Engineer: How does a small helical binder grip a patch of mostly greasy and aromatic side chains, many of them on loops with backbone groups to satisfy? That is the problem on this MSMEG_6728 family protein from Actinomycetes.

The target sequence is: MQTFLPVPDLRASARALDSKRLGKQRIETLQIMRALTVPGYGWQHHPAVRMWRGYRPAVMAYQRETCDAWTDRGYADTCLEKTEAALALDPEDAAR

The starting minibinder is: SLKELLKKIFKRKKPEEEELYKEFQKRVEEAEKSGDSEELAKVKQEILMFALAIFIAYGLDKDLFKKIHKALQ

In silico complex, binder last:
């Protein structure tokens, strides 16, 4: 729980996570974006998806910080580009 | 109190978020009454993530967000 946003700053929070948790957070954030933008995605009724509905820029901002922290540790990342691609599938709501 | 904090967070909520607000209120109330510290921690995390989304969307005061974050620890 506290490892998700341990401090009141996105960049600092991502960098406070251990690598195992950080890797998992990136994958979960991608799944949330897909649930928000891909018709019929399996997480549609998940509480986290309901919470983020209409706040896609915030999801994207969070994902940028977690993926940036991941690559700064020397790992390869494909989650950022996949999340951006998922966001682009429904641009009508992207500004909210 | 956590109930009053929820009122502040959801003051600028979208109309479709009314059910989410009521669900958070109920979960907090039940967890506090039953002493379910694991559920209370879980719902606090969910509230904090929602407060973050609102902060980014509406550009809320960073000092207010820090207070919200502290209150939810």

Analyst: Every structure and effect on binding here is computed, not measured. The binder's third helix lies against target Met51, Trp52 and Tyr55, its second supplies polar contacts, and its fourth meets the target loop from Leu5 to Pro8. Each step is compared with the parent, the best design so far.

Engineer: Take E17D+E46K+A53S. Binder Glu17 hydrogen-bonds to target Tyr55, Glu46 rests on Met51, and Ala53 sits against Trp52 and Tyr55.

Analyst: It ranks lower, with no reliable bound structure to read contacts from. Aspartate may fall short of the tyrosine, or serine's hydroxyl may suit the aromatic surroundings poorly. The charge reversal could also contribute.

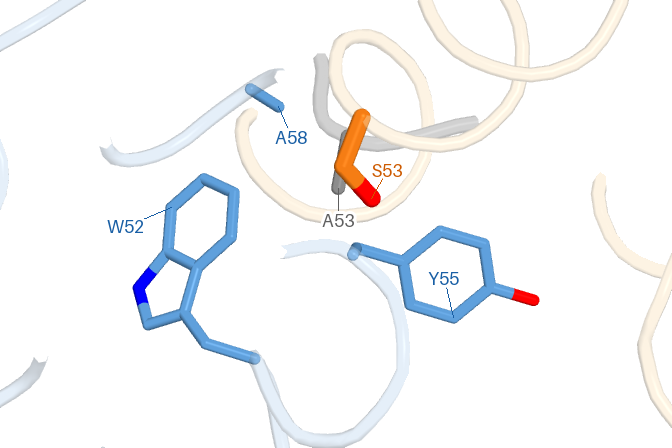
A53S near target Trp52, Tyr55 and Ala58, with the old side chain gray, the new one orange and target residues blue. Throughout, dashed lines are the polar contacts of just the one model drawn; the text goes by what most predictions agree on, which may be fewer bonds.

Engineer: What about K14Q+A53S+F65Y? Besides Ala53, that changes binder Lys14, which bonds to the target's Gly54 backbone and leans on Tyr55, and Phe65, which covers Leu5 and Pro8.

Analyst: The calculation disfavors it and leaves the placement uncertain. Serine and tyrosine both bring hydroxyls to nonpolar contacts, which can be costly without a hydrogen-bond partner.

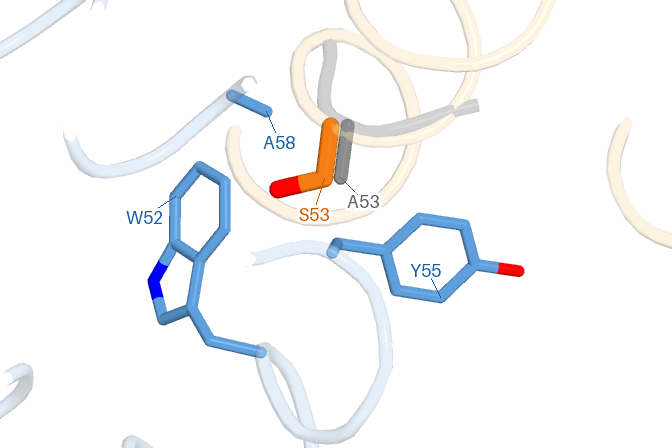
A53S laid onto the parent's pose, beside target Trp52, Tyr55 and Ala58.

Engineer: And E19Q+E23D+Q45E? Binder Glu19 has no steady contact, Glu23 forms a salt bridge with target Arg50, and Gln45 grazes Phe4.

Analyst: That underperforms in silico, without a dependable pose. Aspartate keeps the charge but is a carbon shorter, so the salt bridge may be harder to make.

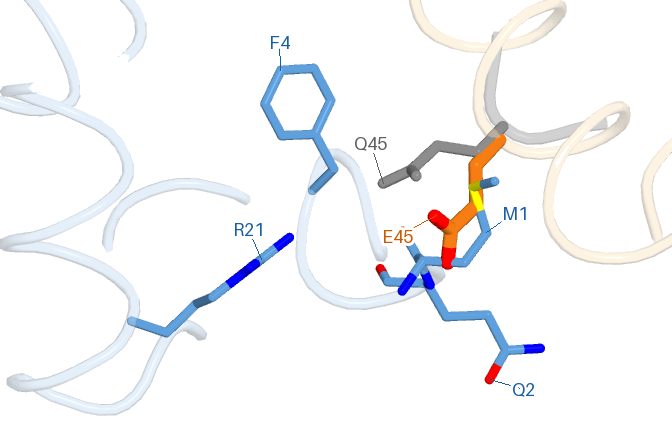
Q45E overlaid on the parent's pose, with target Met1, Gln2, Phe4 and Arg21.

Engineer: How does K14L+L20K+A53K fare? Binder Leu20 brushes target Arg50 and Met51, while Lys14 and Ala53 both touch Tyr55.

Analyst: It is predicted to diminish binding, and no clear complex emerges. Leucine cannot donate a side-chain hydrogen bond to target Gly54, and lysine at 53 would push a long, charged chain into space that held a methyl group.

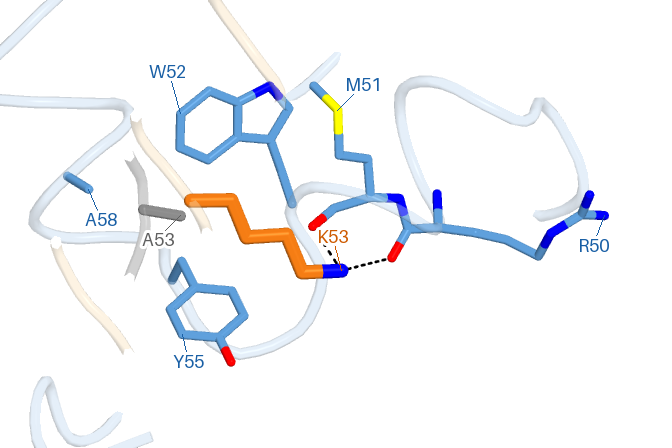
A53K among target Arg50, Met51, Trp52, Tyr55 and Ala58.

Engineer: Consider E23D+A53N+K66M. The binder's Glu23 pairs with target Arg50, Ala53 meets the aromatic rings, and Lys66 lies against Pro8.

Analyst: This ranks below the parent, its docking unresolved. Methionine could plausibly cover a proline, so I suspect the shortened acid or the larger, polar residue at 53.

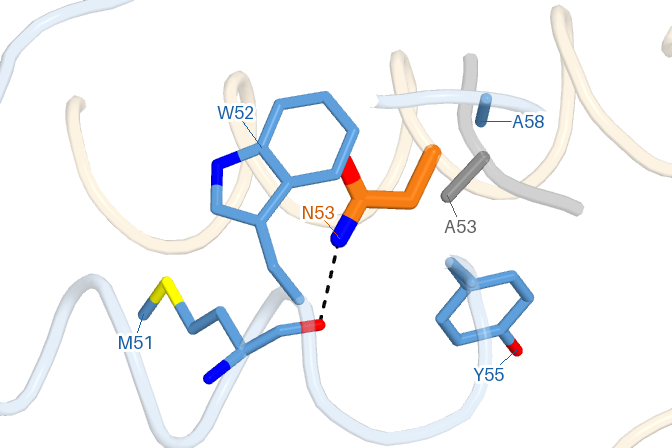
A53N with target Met51, Trp52, Tyr55 and Ala58.

Engineer: What of A41Y+Q45F+Y58D? Binder Ala41 makes no lasting contact, Gln45 skims target Phe4, and Tyr58 just reaches Tyr55.

Analyst: It is disfavored by the calculation, with no trustworthy pose. The original contacts are too light to explain that, though the new rings might crowd the start of the target chain.

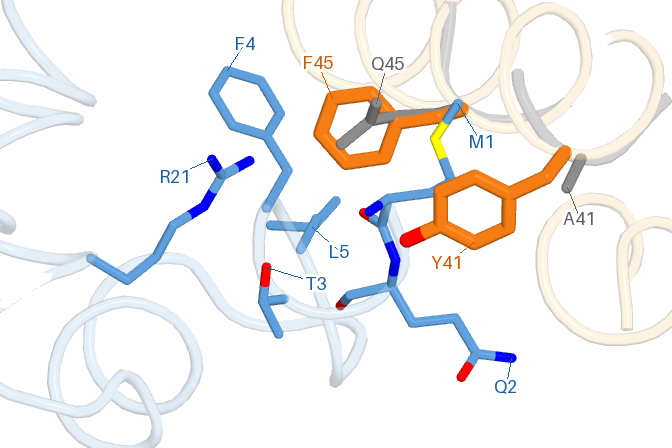
Q45F and A41Y laid onto the parent's pose, near target Met1 through Leu5 and Arg21.

Engineer: Then E17P+A41W+I54M? Binder Glu17 bonds to target Tyr55, Ile54 lightly touches that residue, and Ala41 has no regular partner.

Analyst: The variant underperforms in silico and finds no settled position. Proline removes the side chain that bonds to the tyrosine and may distort the binder's second helix, although the other swaps cannot be cleared.

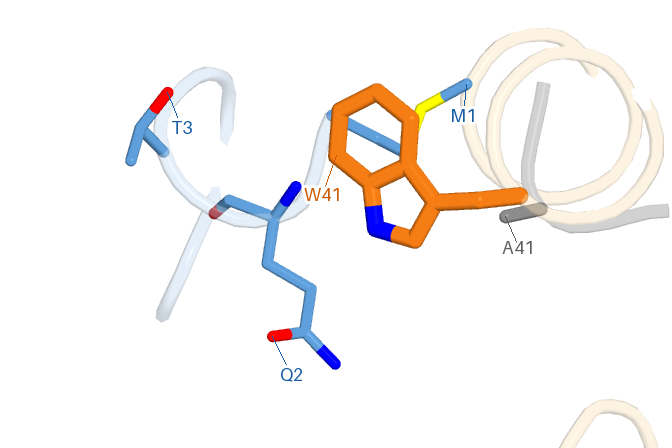
A41W overlaid on the parent's pose, beside target Met1, Gln2 and Thr3.

Engineer: How about E17I+K66F+H69W? Binder His69 bonds to the target's Leu5 backbone and nestles against Leu5, Val7 and Pro8. Lys66 also touches Pro8, and Glu17 holds Tyr55.

Analyst: It ranks lower, and the model cannot place it with confidence. Isoleucine has no polar group for the tyrosine's hydroxyl. Tryptophan retains a ring NH, as histidine has, but its own effect cannot be separated from the rest.

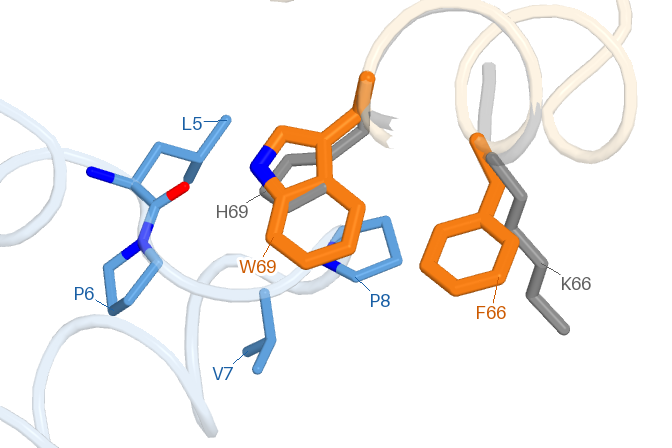
H69W and K66F laid onto the parent's pose, along target Leu5, Pro6, Val7 and Pro8.

Engineer: And Q45Y+A53W+K66W? Those binder positions touch target Phe4 faintly, Trp52 and Tyr55, and Pro8, respectively.

Analyst: Together they are predicted to diminish binding, with no convincing arrangement. Aromatic rings need room even on a greasy surface, and tryptophan in place of Ala53 may hold the helix off the target.

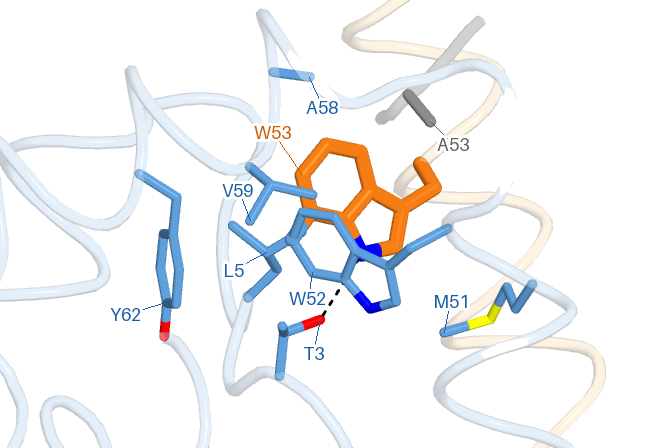
A53W amid target Thr3, Leu5, Met51, Trp52, Ala58, Val59 and Tyr62.

Engineer: What does L20V+E32R+A53S do? Binder Leu20 grazes target Arg50 and Met51, Glu32 has no steady partner, and Ala53 abuts Trp52 and Tyr55.

Analyst: The calculation disfavors it, and the pose is doubtful. Serine at 53 has now fared poorly with different companions, which implicates it without isolating it. Valine is also less comfortable in a helix than leucine.

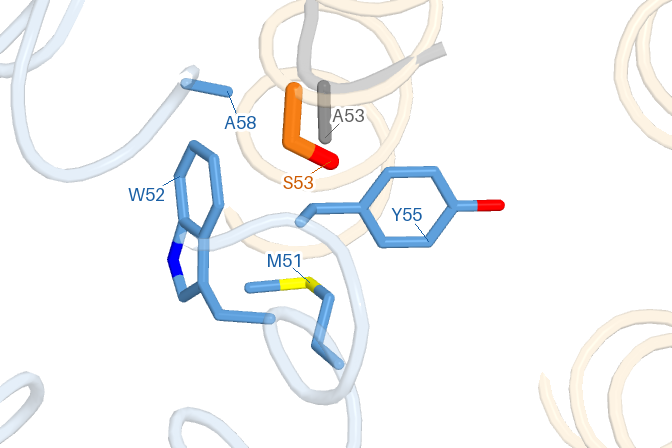
A53S overlaid on the parent's pose, near target Met51, Trp52, Tyr55 and Ala58.

Engineer: Take K13R+M49A+H69F. Binder Lys13 lacks a stable contact, Met49 spans target Phe4, Met51 and Trp52, and His69 bonds to the Leu5 backbone.

Analyst: It underperforms in silico, leaving no credible complex. Alanine would strip away most of methionine's nonpolar surface, and phenylalanine has no ring NH to offer the backbone. Either could matter.

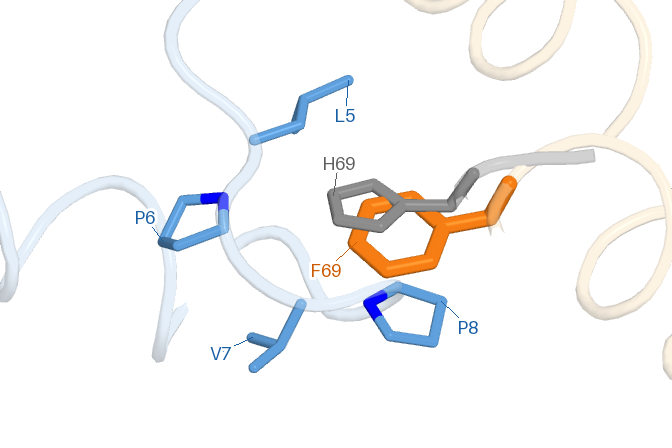
H69F beside target Leu5, Pro6, Val7 and Pro8.

Engineer: What about L20T+Y58F+K66I? Binder Leu20 brushes target Arg50 and Met51, Tyr58 brushes Tyr55, and Lys66 rests on Pro8.

Analyst: This ranks lower, with the binder's position unclear. These modest contacts offer little explanation. Threonine and isoleucine both branch close to the backbone, which might sit awkwardly in these helices.

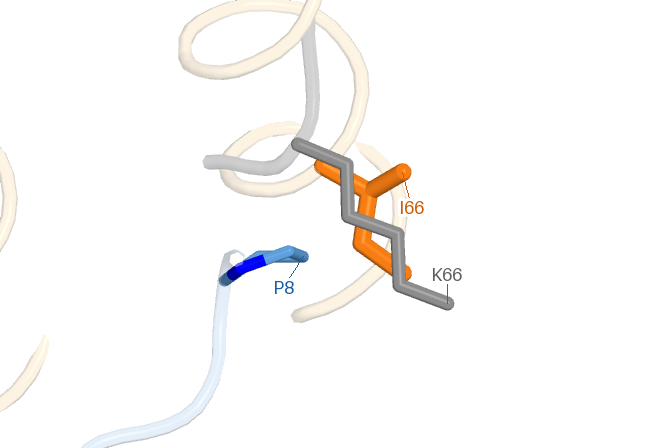
K66I next to target Pro8.

Engineer: And F50Y+L52R+A53T? Binder Phe50 covers target Met51 and Tyr55, Leu52 meets Leu5 and Leu10, and Ala53 meets Trp52 and Tyr55.

Analyst: It is predicted to diminish binding and yields no firm pose. Every swap adds polarity to the nonpolar face of the third helix, and an arginine among the target's leucines seems especially hard to accommodate.

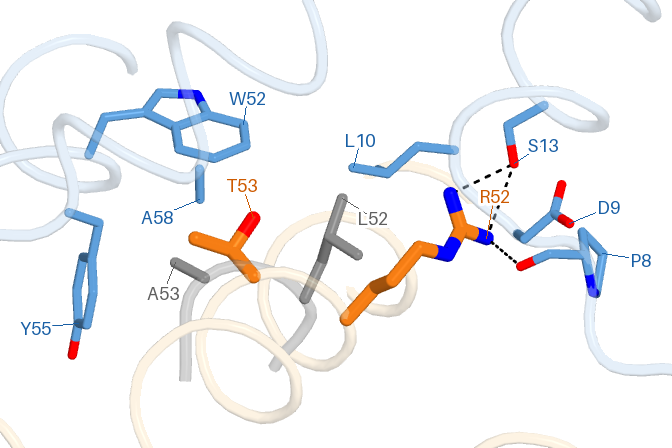
A53T and L52R with target Pro8, Asp9, Leu10, Ser13, Trp52, Tyr55 and Ala58.

Engineer: How does E17N+I56L+H69W fare? Binder Glu17 bonds to target Tyr55, Ile56 touches Ala58, and His69 lies along Leu5, Val7 and Pro8, bonding to the Leu5 backbone.

Analyst: It outperforms the parent by a wide margin in silico, so all three swaps carry forward. Binder Asn17 keeps the Tyr55 bond and adds one to the target's Arg53 backbone. Leu56 reaches Leu10, Trp52 and Tyr62 as well as Ala58. Trp69 preserves the Leu5 bond and extends over Pro6. Binder Lys14 also gains packing on Gly54 and a backbone bond to Tyr55, while Leu52 loses Leu5.

An amide can both donate and accept hydrogen bonds, leucine's shape may fill the hollow better, and tryptophan offers a broader ring. No swap earns the credit alone, and H69W also appeared in a lower-ranking step, so its companions seem to matter.

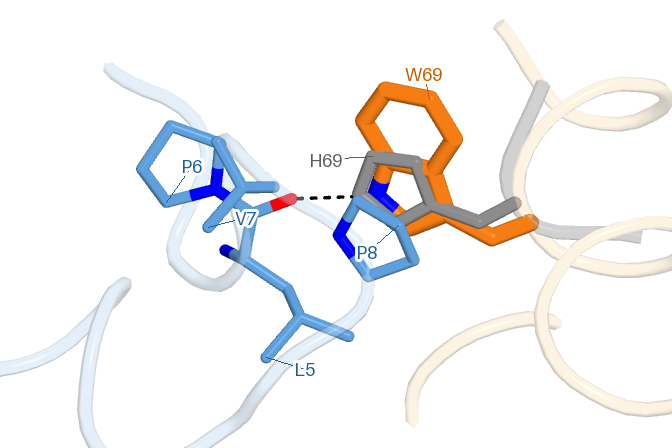
H69W against target Leu5, Pro6, Val7 and Pro8.

Engineer: On that parent, what about E19N+E46R+M49I? Binder Glu19 grazes target Arg50, Glu46 lies on Met51, and Met49 contacts Phe4, Ala48, Met51 and Trp52.

Analyst: It ranks far lower, and the model no longer places it reliably. Like alanine earlier, isoleucine may lack methionine's flexible reach. A positive charge at 46, also present in the first step, might be unwelcome near target Arg50.

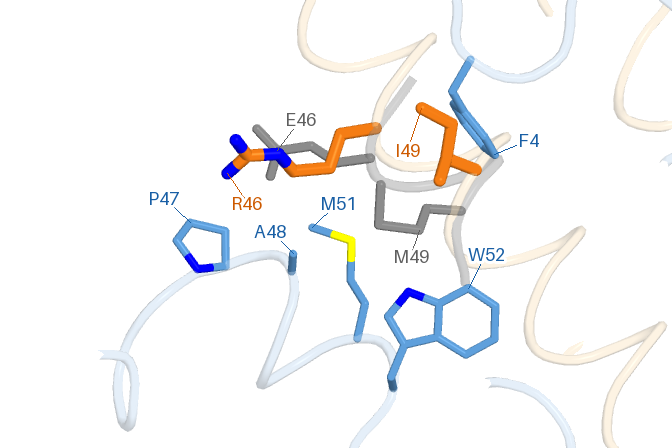
M49I and E46R laid onto the parent's pose, near target Phe4, Pro47, Ala48, Met51 and Trp52.

Engineer: And S37E+G59V+D61S? None of these binder residues, Ser37 in the third helix or Gly59 and Asp61 in the following loop, touches the target steadily.

Analyst: It is predicted to boost binding and becomes the parent. Binder Val59 just brushes target Tyr55, while Glu37 and Ser61 make no steady contact. Binder Glu16 now rests on Arg53, but Lys14 loses its backbone bond to Tyr55, Leu48 loses Phe4, and Ala53 loses Tyr55. These contacts do not explain the gain, which might reflect a change in the loop's shape.

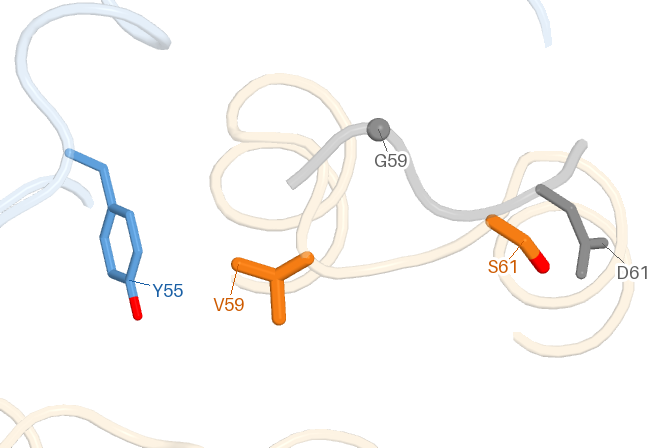
G59V and D61S near target Tyr55, with the old binder laid onto the new pose.

Engineer: Which design comes out best overall?

Analyst: The one carrying E17N+S37E+I56L+G59V+D61S+H69W. It ranks far above the start, with a confidently predicted interface.

Its sequence is: SLKELLKKIFKRKKPENEELYKEFQKRVEEAEKSGDEEELAKVKQEILMFALAIFLAYVLSKDLFKKIWKALQ

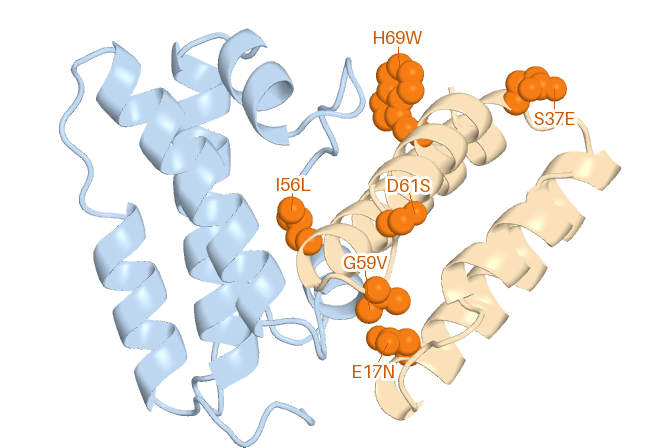
The whole final complex, with the target pale blue, the binder pale orange and side chains that differ from the start as orange spheres.

Engineer: So what does this target want from a binder?

Analyst: The predictions favor a closely fitted nonpolar center. The binder's Met49 spreads over target Met51 and Trp52, Phe50 covers Met51 and Tyr55, little Ala53 tucks against Trp52, and Leu56 reaches Leu10, Trp52, Ala58 and Tyr62. Binder Leu48 and Leu52 extend that surface. Along the target's Leu5 to Pro8 loop, the favored design uses Phe65, Lys66 and, at 69, a broad ring that can donate a hydrogen bond.

At the rim, the predictions favor polar groups with the right reach: binder Lys14 to the target's Gly54 backbone, Asn17 to Tyr55 and the Arg53 backbone, and Glu23 to Arg50.

They lean against larger or polar residues at binder position 53, shorter side chains at 23 or 49, positive charge at 46 or 52, and the loss of side-chain hydrogen bonding at 14, 17 or 69. Since the swaps always come in groups, each of these preferences remains an inference.